Researcher: The target is the bacterial leucyl/phenylalanyl-tRNA--protein transferase.

Target sequence: MTEITSDDLLYGYMNGIFPMAEEDGTIYWYSPDPRAIIPLDTYKPSRSLRPVLNKGIFEIRVNTRFKEVIQCCAGPRPVAPGDEQEGTWISADIIEMYTGLHEQGYAHSVEAWRENHLVGGLYGVCINSVFFGESMFSKESNASKVAFHYLIQILKTNHFTLLDTQFMNDNVRRYGAIEIPREQYLLALKRGLGIKTKFDPAGIGTGKNNQDPLFL

Starting minibinder sequence: MEKIRLDEKSILIKDGNLIILEYYYNDGKGKIRIIIEDPEITEEIIKEMIEIAERLSKNPRKF

Backbone model:
Amino acid sequence: MTEITSDDLLYGYMNGIFPMAEEDGTIYWYSPDPRAIIPLDTYKPSRSLRPVLNKGIFEIRVNTRFKEVIQCCAGPRPVAPGDEQEGTWISADIIEMYTGLHEQGYAHSVEAWRENHLVGGLYGVCINSVFFGESMFSKESNASKVAFHYLIQILKTNHFTLLDTQFMNDNVRRYGAIEIPREQYLLALKRGLGIKTKFDPAGIGTGKNNQDPLFL
Amino acid sequence: MEKIRLDEKSILIKDGNLIILEYYYNDGKGKIRIIIEDPEITEEIIKEMIEIAERLSKNPRKF
Repeated sequence: MTEITSDDLLYGYMNGIFPMAEEDGTIYWYSPDPRAIIPLDTYKPSRSLRPVLNKGIFEIRVNTRFKEVIQCCAGPRPVAPGDEQEGTWISADIIEMYTGLHEQGYAHSVEAWRENHLVGGLYGVCINSVFFGESMFSKESNASKVAFHYLIQILKTNHFTLLDTQFMNDNVRRYGAIEIPREQYLLALKRGLGIKTKFDPAGIGTGKNNQDPLFL
Repeated sequence: MEKIRLDEKSILIKDGNLIILEYYYNDGKGKIRIIIEDPEITEEIIKEMIEIAERLSKNPRKF
């Protein structure tokens, strides 16, 4: 069996494919058509989120507990009444691969904390001006939504050009995701890969005691 | 590059060391490619790839 390296992961992302694991641990690579993205210039927090943001209920930290974040994303997901829990695509191998990417500075976590407990967050991969959103979790109402809001502020402030979410689903639709043809996605990806920037949270604040406008 | 149609919705593509299942759904409005690097593909892997594609076409969950 051949191990998937960080270079393999980066190569895949740069070519518009991404990995997911099956229950038996087999990793396949995927390229959907259409592809889901979230336009950075049209995102607005929901009206119900604005009081949460303004009150500073959650403290936002970046890259402090990446492995814990991805482990939480691999855990059980909330399901609607009457539905069954679906299996996870985040295997132990996926966790180790992306923790390695994080150690090399290519994968990042945005974390929502309350009273020094990690209560929500998200992780993704960053290559130049492109962010590939991978997964999120929430243990308390709004925790992942606040983490996502801060992700958007980081991306906009640092002039990112593309936020990829791979598949359209109800979760990403709530954040304003749209579907674009794969050919259009690949052109946007190529352009974004040619624009250098960094995933730098400096100047965005942590959410606690921050009363600055949260819309950029 | 070699293409083999497996059924109405599924085309298997061999491109070098890559095996690609191209699966069409929603009356051709949606398409997904599933890729594995495996020179020794079997009927069981092909069946699994088709089942995965069908599942994702109905309920894609990732982010």

Modeller: All structures and binding effects here are computed predictions, and experiments might show something different.

Researcher: The first step is Asp15Lys, on strand 4's neighbour but one in sequence, binder strand 2. The aspartate has no steady contact with the target. What does reversing its charge do?

Modeller: The variant is predicted to bind better and becomes the reference, the best design so far, on which new mutations are made. Lys15 has no steady target contact either, so the contacts do not explain the gain.

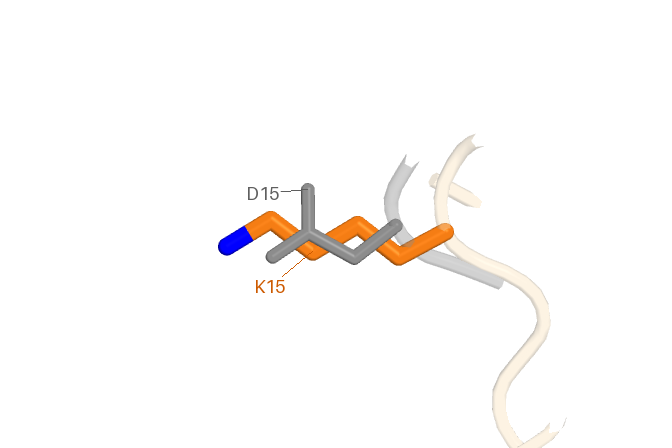
Asp15Lys, with the old side chain gray and the new one orange; target residues are blue in close-ups, but none is near enough to appear here. The close-ups each come from a single predicted structure, whose polar contacts are dashed; the text counts only contacts that most of the models share.

Researcher: What about Gly30Asp/Glu40Lys? Gly30, on binder strand 4, only grazes target Asp33 and Pro34, and loop residue Glu40 has no lasting target contact.

Modeller: The pair ranks far lower and is dropped. Neither new residue holds a target contact, the binder shifts, and its Lys62 leaves target Phe18, Met20 and Trp89. Losing glycine's flexibility or placing an acid near target Asp33 could be responsible, but the two mutations are not separated.

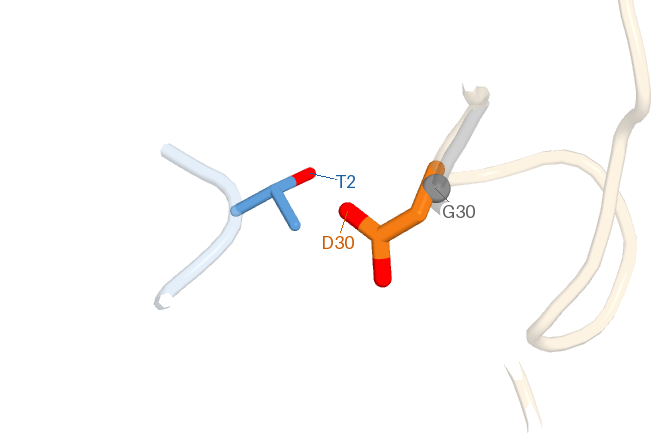
Gly30Asp, with the old binder overlaid on the new pose and target Thr2 drawn.

Researcher: Next is Ile35Met/Arg61Ser. Ile35, on strand 4, lies against target Ile17 and Trp29 and shares a backbone hydrogen bond with the latter. Loop residue Arg61 touches target Glu86, near the like charge of target Arg77.

Modeller: Binding is predicted to weaken greatly, so the reference stays. The variant cannot be placed reliably on the target, which leaves no new contacts to interpret and no way to apportion the loss.

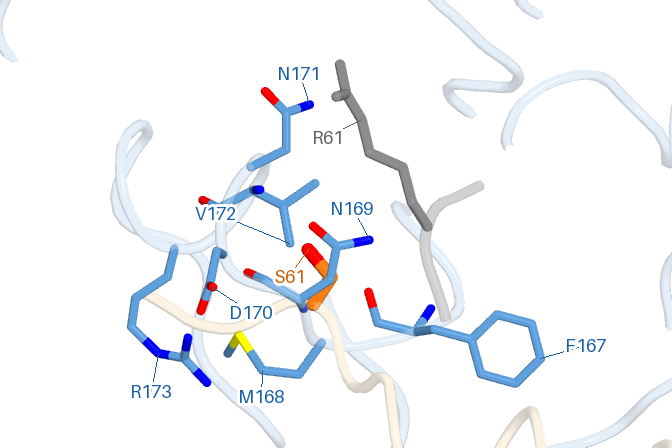
Arg61Ser, with the variant overlaid on the earlier pose beside target residues Phe167 through Arg173.

Researcher: And Pro39Asp, at a binder loop position with no steady target contact?

Modeller: It ranks higher and joins Lys15 in the reference. Asp39 also makes no lasting contact, although binder Ile32 now meets target Tyr30. Replacing a rigid proline may let the nearby strand settle differently.

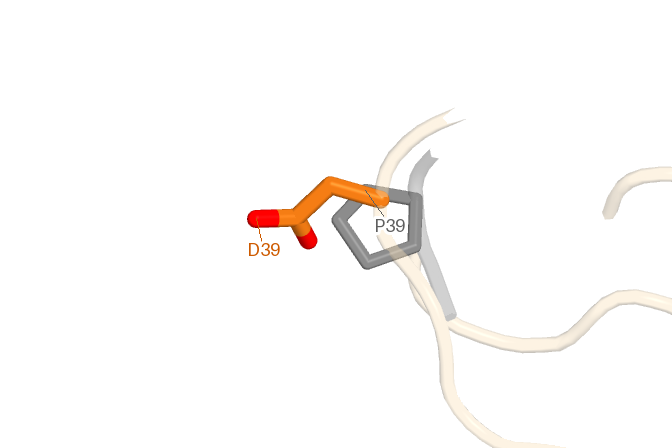
Pro39Asp, with no target residue close enough to draw.

Researcher: Phe63Lys changes the binder's C-terminal residue. The ring sits among target Gly133, Glu134, Ser135, Met136, Phe148, Thr165 and Val172, and its backbone hydrogen-bonds to target Asn171. How does lysine compare?

Modeller: It is predicted to bind worse and is not kept. Lys63 retains only target Val172. The salt bridge from binder Lys31 to target Asp33 also goes, as does the contact between binder Leu56 and target Met20. A slender, charged chain probably fills this partly hydrophobic pocket less well than a flat ring.

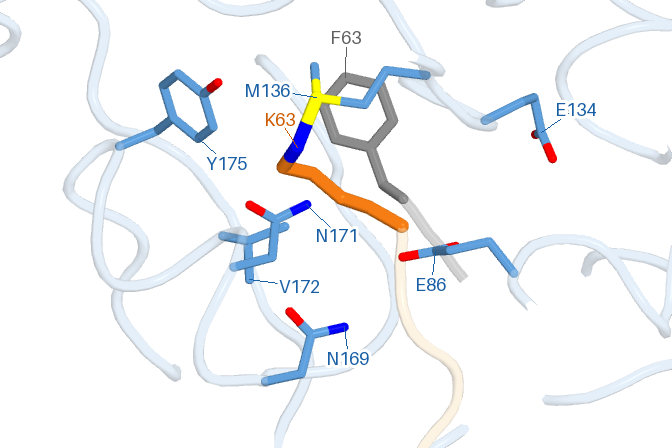
Phe63Lys, with target residues including Glu134, Met136, Asn171 and Val172.

Researcher: What happens with Ile32Gln? This strand 4 isoleucine rests against target Tyr30 and Phe167.

Modeller: The mutation is predicted to diminish binding, so Ile32 stays. Glutamine only brushes target Pro32 and Phe167, though binder Leu56 gains contact with that phenylalanine. A polar amide seems a poorer partner for this aromatic surface than a branched hydrocarbon.

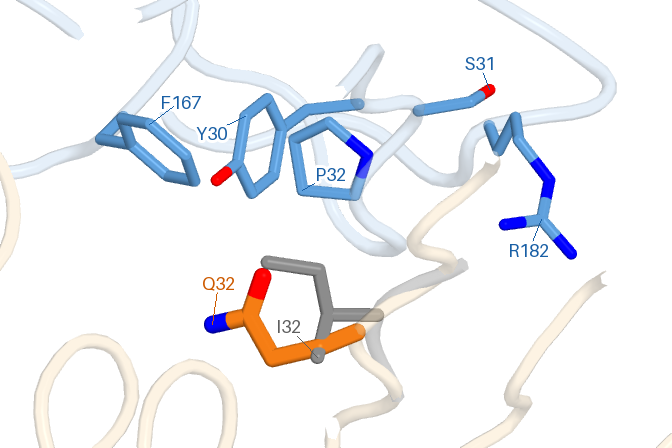
Ile32Gln, shown with target Tyr30, Ser31, Pro32, Phe167 and Arg182.

Researcher: Arg61Lys keeps the positive charge. In the reference, the arginine leans on target Glu86 and forms a salt bridge with it, close to target Arg77.

Modeller: The lysine variant ranks lower and is set aside. It preserves both interactions with Glu86, so the local contacts do not explain the result. Farther away, binder Lys31 loses its salt bridge to target Asp33, and binder Ile32 parts from target Tyr30.

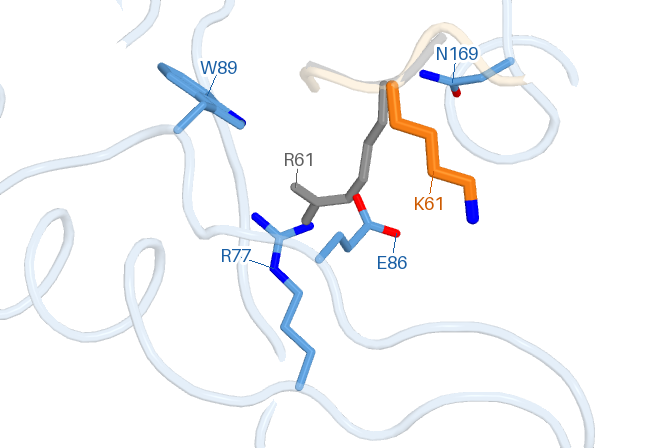
Arg61Lys among target Arg77, Glu86, Trp89 and Asn169.

Researcher: On the binder's helix, Ile52 lies against target Glu22, Tyr28 and Tyr30. What does Ile52Met do?

Modeller: It is predicted to bind far worse, leaving the reference unchanged. Methionine touches the same residues, and binder Leu56 gains target Phe167, but binder Ile32 loses target Tyr30 and binder Arg61 its salt bridge to target Glu86. The contacts hardly explain so large a drop; perhaps the more rigid isoleucine seats the helix better.

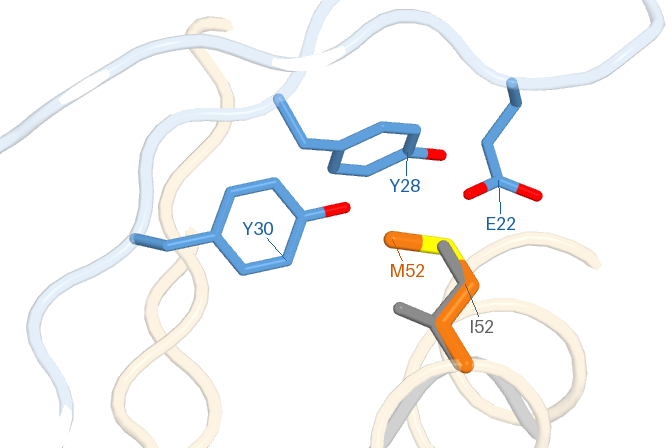
Ile52Met beside target Glu22, Tyr28 and Tyr30.

Researcher: Consider Lys62Phe, in the binder's tail. The lysine runs along target Phe18, Met20, Trp89, Gln166 and Phe167 and forms a salt bridge with target Glu134.

Modeller: This ranks far below the reference and is discarded. Phe62 gives up those partners and touches target Arg77 and Asn169 instead. Lysine probably suits the site because its hydrocarbon stem can lie along nonpolar groups while its charged tip reaches the glutamate.

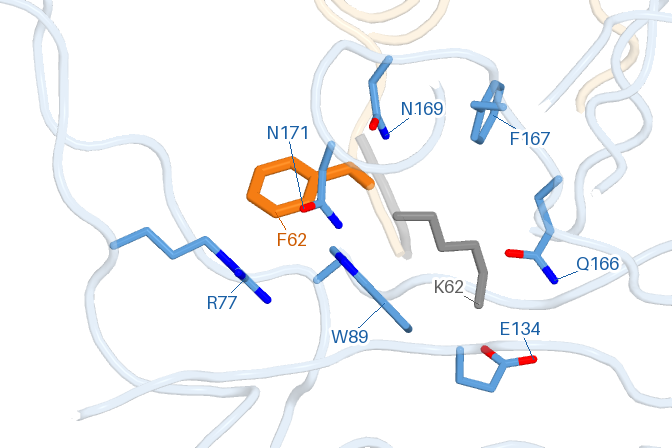
Lys62Phe, with target residues including Arg77, Trp89, Glu134 and Asn169.

Researcher: How does Phe63Asn fare? It replaces the ring in the pocket lined by target Met136, Phe148 and Val172.

Modeller: Predicted binding is much weaker, and Phe63 stays. Asparagine merely skims target Arg77, Glu134, Ser135 and Met136. Binder Lys31 and Arg61 lose their salt bridges, and binder Lys62 loses target Phe18. A short polar side chain likely leaves the pocket unfilled and loosens the tail.

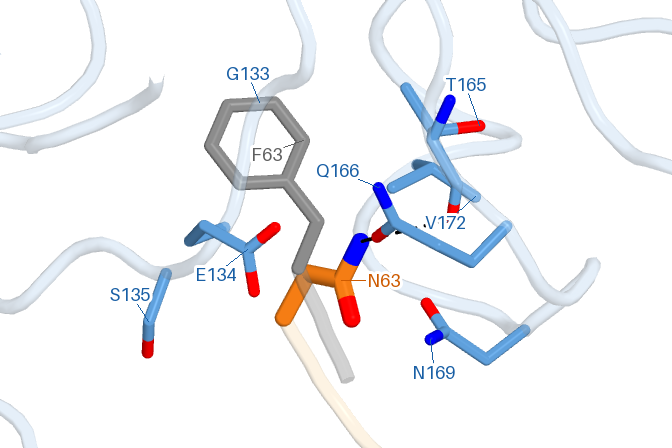
Phe63Asn, with target residues including Gly133, Glu134, Ser135 and Val172.

Researcher: And Phe63Ile, an aliphatic replacement for the ring in that same pocket?

Modeller: It is predicted to bind worse and is not adopted. Ile63 contacts target Ser135 and Met136, and its backbone hydrogen-bonds to target Arg77, but it misses Phe148, Thr165 and Val172 in the pocket. Hydrophobicity alone appears insufficient without the ring's size and shape.

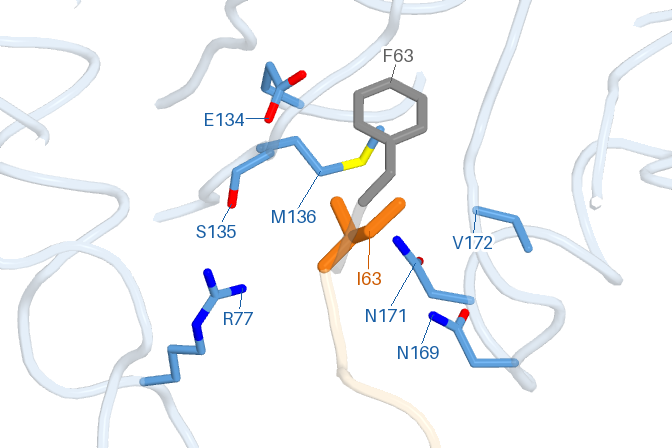
Phe63Ile, with target residues including Arg77, Ser135 and Met136.

Researcher: Ile32Val/Phe63Ser shrinks both the strand residue touching target Tyr30 and Phe167 and the terminal residue in the pocket. What is the result?

Modeller: The pair is predicted to diminish binding sharply, so neither is kept. Val32 and Ser63 have no stable target contacts, and the binder moves. Plausibly too much nonpolar surface is removed, though each mutation's share is unknown.

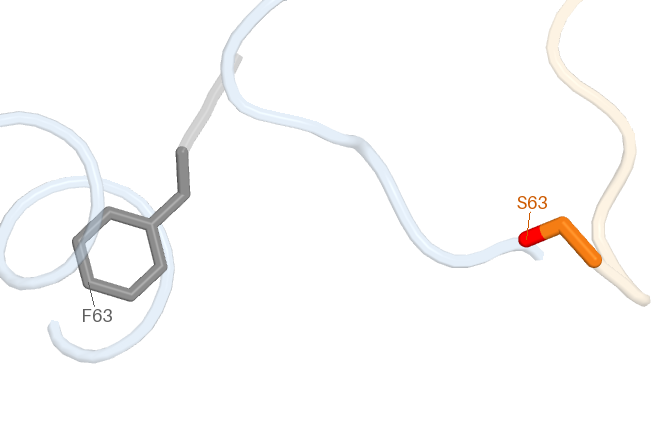
Phe63Ser, with the old binder overlaid on the new pose and no target residue near enough to draw.

Researcher: What of Gly30Leu/Phe63Tyr? The glycine lightly touches target Asp33 and Pro34, while the phenylalanine reaches target Phe148 and its pocket neighbours.

Modeller: This variant ranks far lower, and the reference holds. No dependable binding arrangement emerges. Leucine might crowd the strand, or the pocket might lack room for tyrosine's hydroxyl, but this step cannot distinguish those ideas.

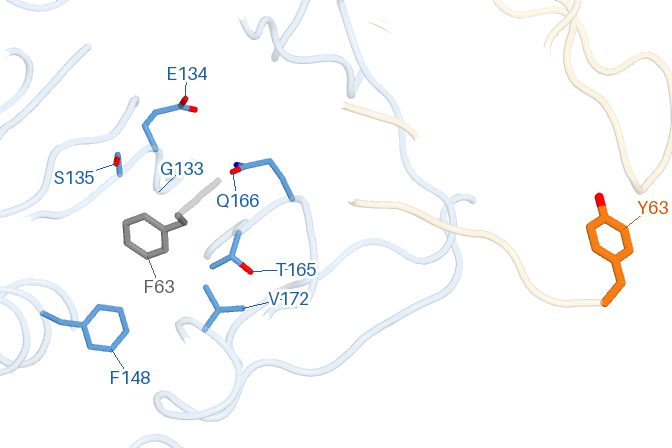
Phe63Tyr, overlaid on the earlier pose, with target residues including Gly133, Phe148, Thr165 and Val172.

Researcher: Now Arg33Lys/Phe63Lys. Binder Arg33, on strand 4, touches target Ser31 and pairs with its backbone, near the like charge of target Arg182. Phe63 occupies its usual pocket.

Modeller: Together they are predicted to weaken binding greatly and are dropped. Lys33 keeps the backbone bond. Lys63 touches target Thr165 and hydrogen-bonds to target Gly133, Glu134, Gln166 and Asn171, but the pose changes. Phe63Lys already ranks lower alone, and these polar bonds probably do not repay the cost of losing the ring and taking a charge out of water.

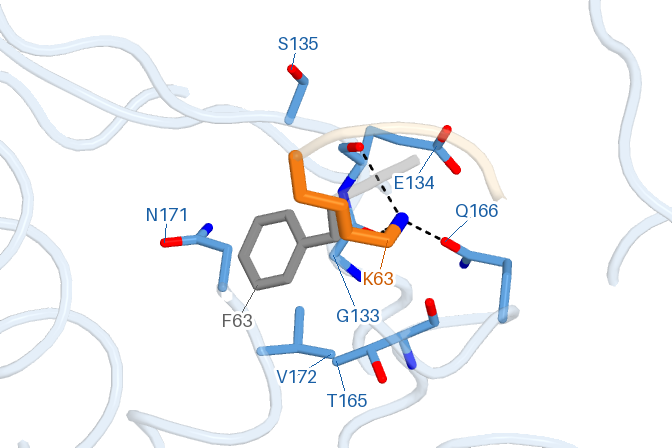
Phe63Lys, with target residues including Gly133, Glu134, Thr165, Gln166 and Asn171.

Researcher: Ile52Arg/Pro60Val alters the helix residue against target Glu22, Tyr28 and Tyr30, and a tail proline resting on target Phe167. How does it compare?

Modeller: It is predicted to bind much worse, so both original residues remain. Arg52 forms a salt bridge with target Glu22 and a hydrogen bond to Tyr30, but loses Tyr28. Val60 only grazes target Asn169. Isoleucine's fit and proline's restraint on the tail may both matter, though neither is isolated here.

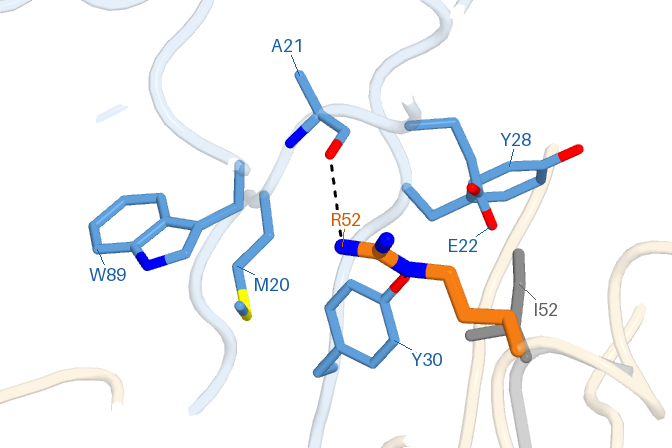
Ile52Arg, with target residues including Glu22, Tyr28 and Tyr30.

Researcher: What about Ile35Trp/Phe63Tyr? It enlarges the strand residue beside target Ile17 and Trp29, along with the ring beside target Met136 and Phe148.

Modeller: The combination ranks far lower and is not carried forward. Its placement on the target is too uncertain to read contacts from. Crowding is conceivable at either site, but tyrosine has appeared only alongside another mutation, so its own effect is unresolved.

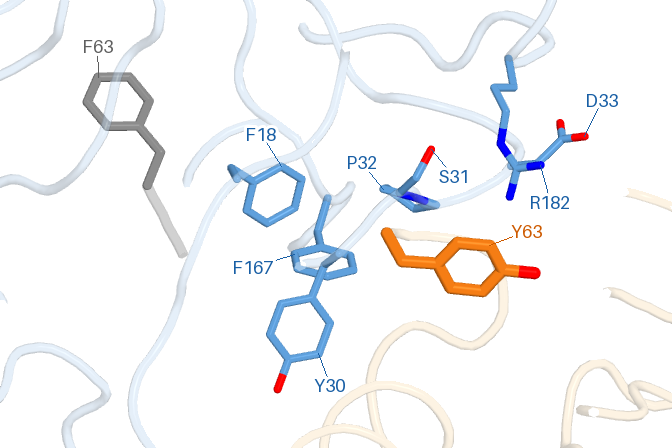
Phe63Tyr, overlaid on the earlier pose, with target residues including Phe18, Tyr30, Asp33 and Phe167.

Researcher: And Lys62Val? That replaces the lysine lying along target Phe18, Met20 and Trp89 and pairing with target Glu134.

Modeller: Predicted binding diminishes steeply, and Lys62 stays. Valine contacts target Asn169 and Asn171 instead. Binder Arg61 moves onto target Met20 and Trp89, giving up its salt bridge to Glu86. Like phenylalanine, valine presumably cannot reproduce lysine's flexible reach and positive tip.

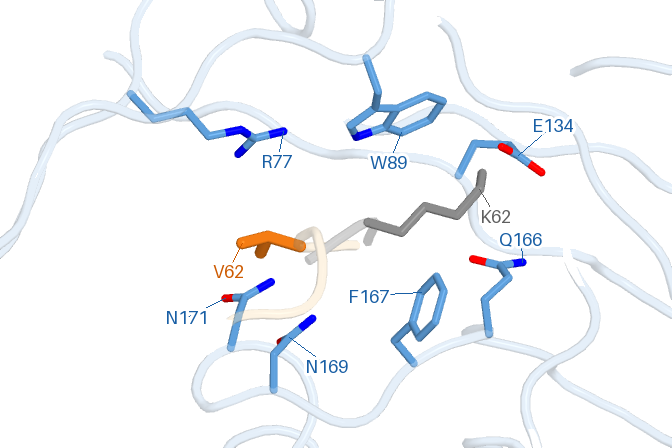
Lys62Val, with target residues including Trp89, Glu134, Asn169 and Asn171.

Researcher: Glu40Lys/Glu48Arg reverses two binder charges. Loop residue Glu40 has no steady target contact. Glu48, on the helix, touches and hydrogen-bonds to target Tyr28, near the like charge of target Asp24.

Modeller: The pair is predicted to boost binding and becomes the reference. Arg48 trades the tyrosine for contact with target Glu22 and salt bridges to Glu22 and Glu23, while Lys40 has no steady partner on the target. Turning repulsion into attraction at this acidic patch is a likely explanation, although neither mutation is assessed alone.

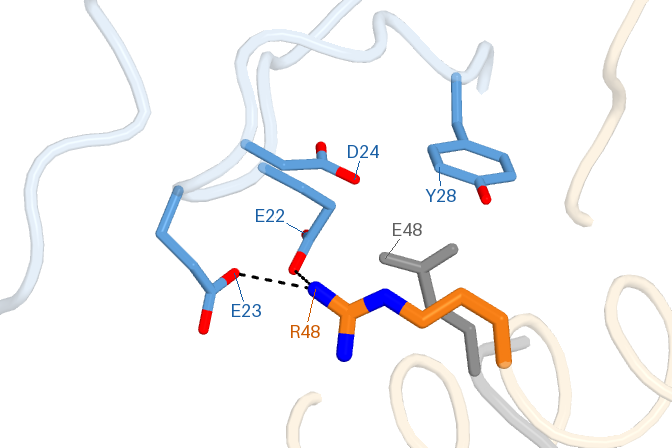
Glu48Arg beside target Glu22, Glu23, Asp24 and Tyr28.

Researcher: Which design is best overall?

Modeller: The one carrying Asp15Lys/Pro39Asp/Glu40Lys/Glu48Arg. It ranks far higher than the start, and its interface is predicted with confidence.

Final sequence: MEKIRLDEKSILIKKGNLIILEYYYNDGKGKIRIIIEDDKITEEIIKRMIEIAERLSKNPRKF

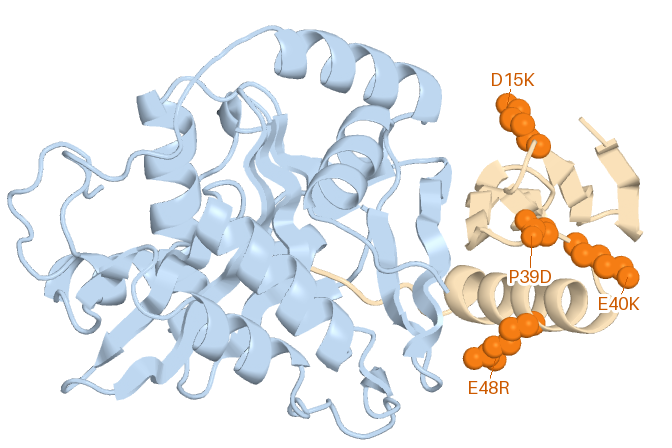
The final complex, with the target pale blue, the binder pale orange and the side chains that differ from the start as orange spheres.

Researcher: What does this target want from a binder?

Modeller: The predictions favor a strand whose residues 31, 33 and 35 pair with the backbone of target Asp33, Ser31 and Trp29. Around it, they favor branched nonpolar side chains: binder Ile32 against target Phe167, and binder Ile34, Ile36, Ile52 and Leu56 over target Tyr28 and Tyr30. On the helix, positive Arg48 and Arg55 complement the target's acidic patch around Glu22.

In the tail, they favor Pro60 against target Phe167, Arg61 beside target Glu86, Lys62 reaching target Glu134, and Phe63 in the pocket by target Met136, Phe148 and Val172. Positions away from the interface, such as binder 15 and 39, can also help.

They disfavor polar or aliphatic replacements for binder Phe63, nonpolar ones for Lys62, and glutamine at position 32. Even the conservative Ile52Met and Arg61Lys rank lower, so keeping a side chain's chemical class does not appear to be enough where its shape matters.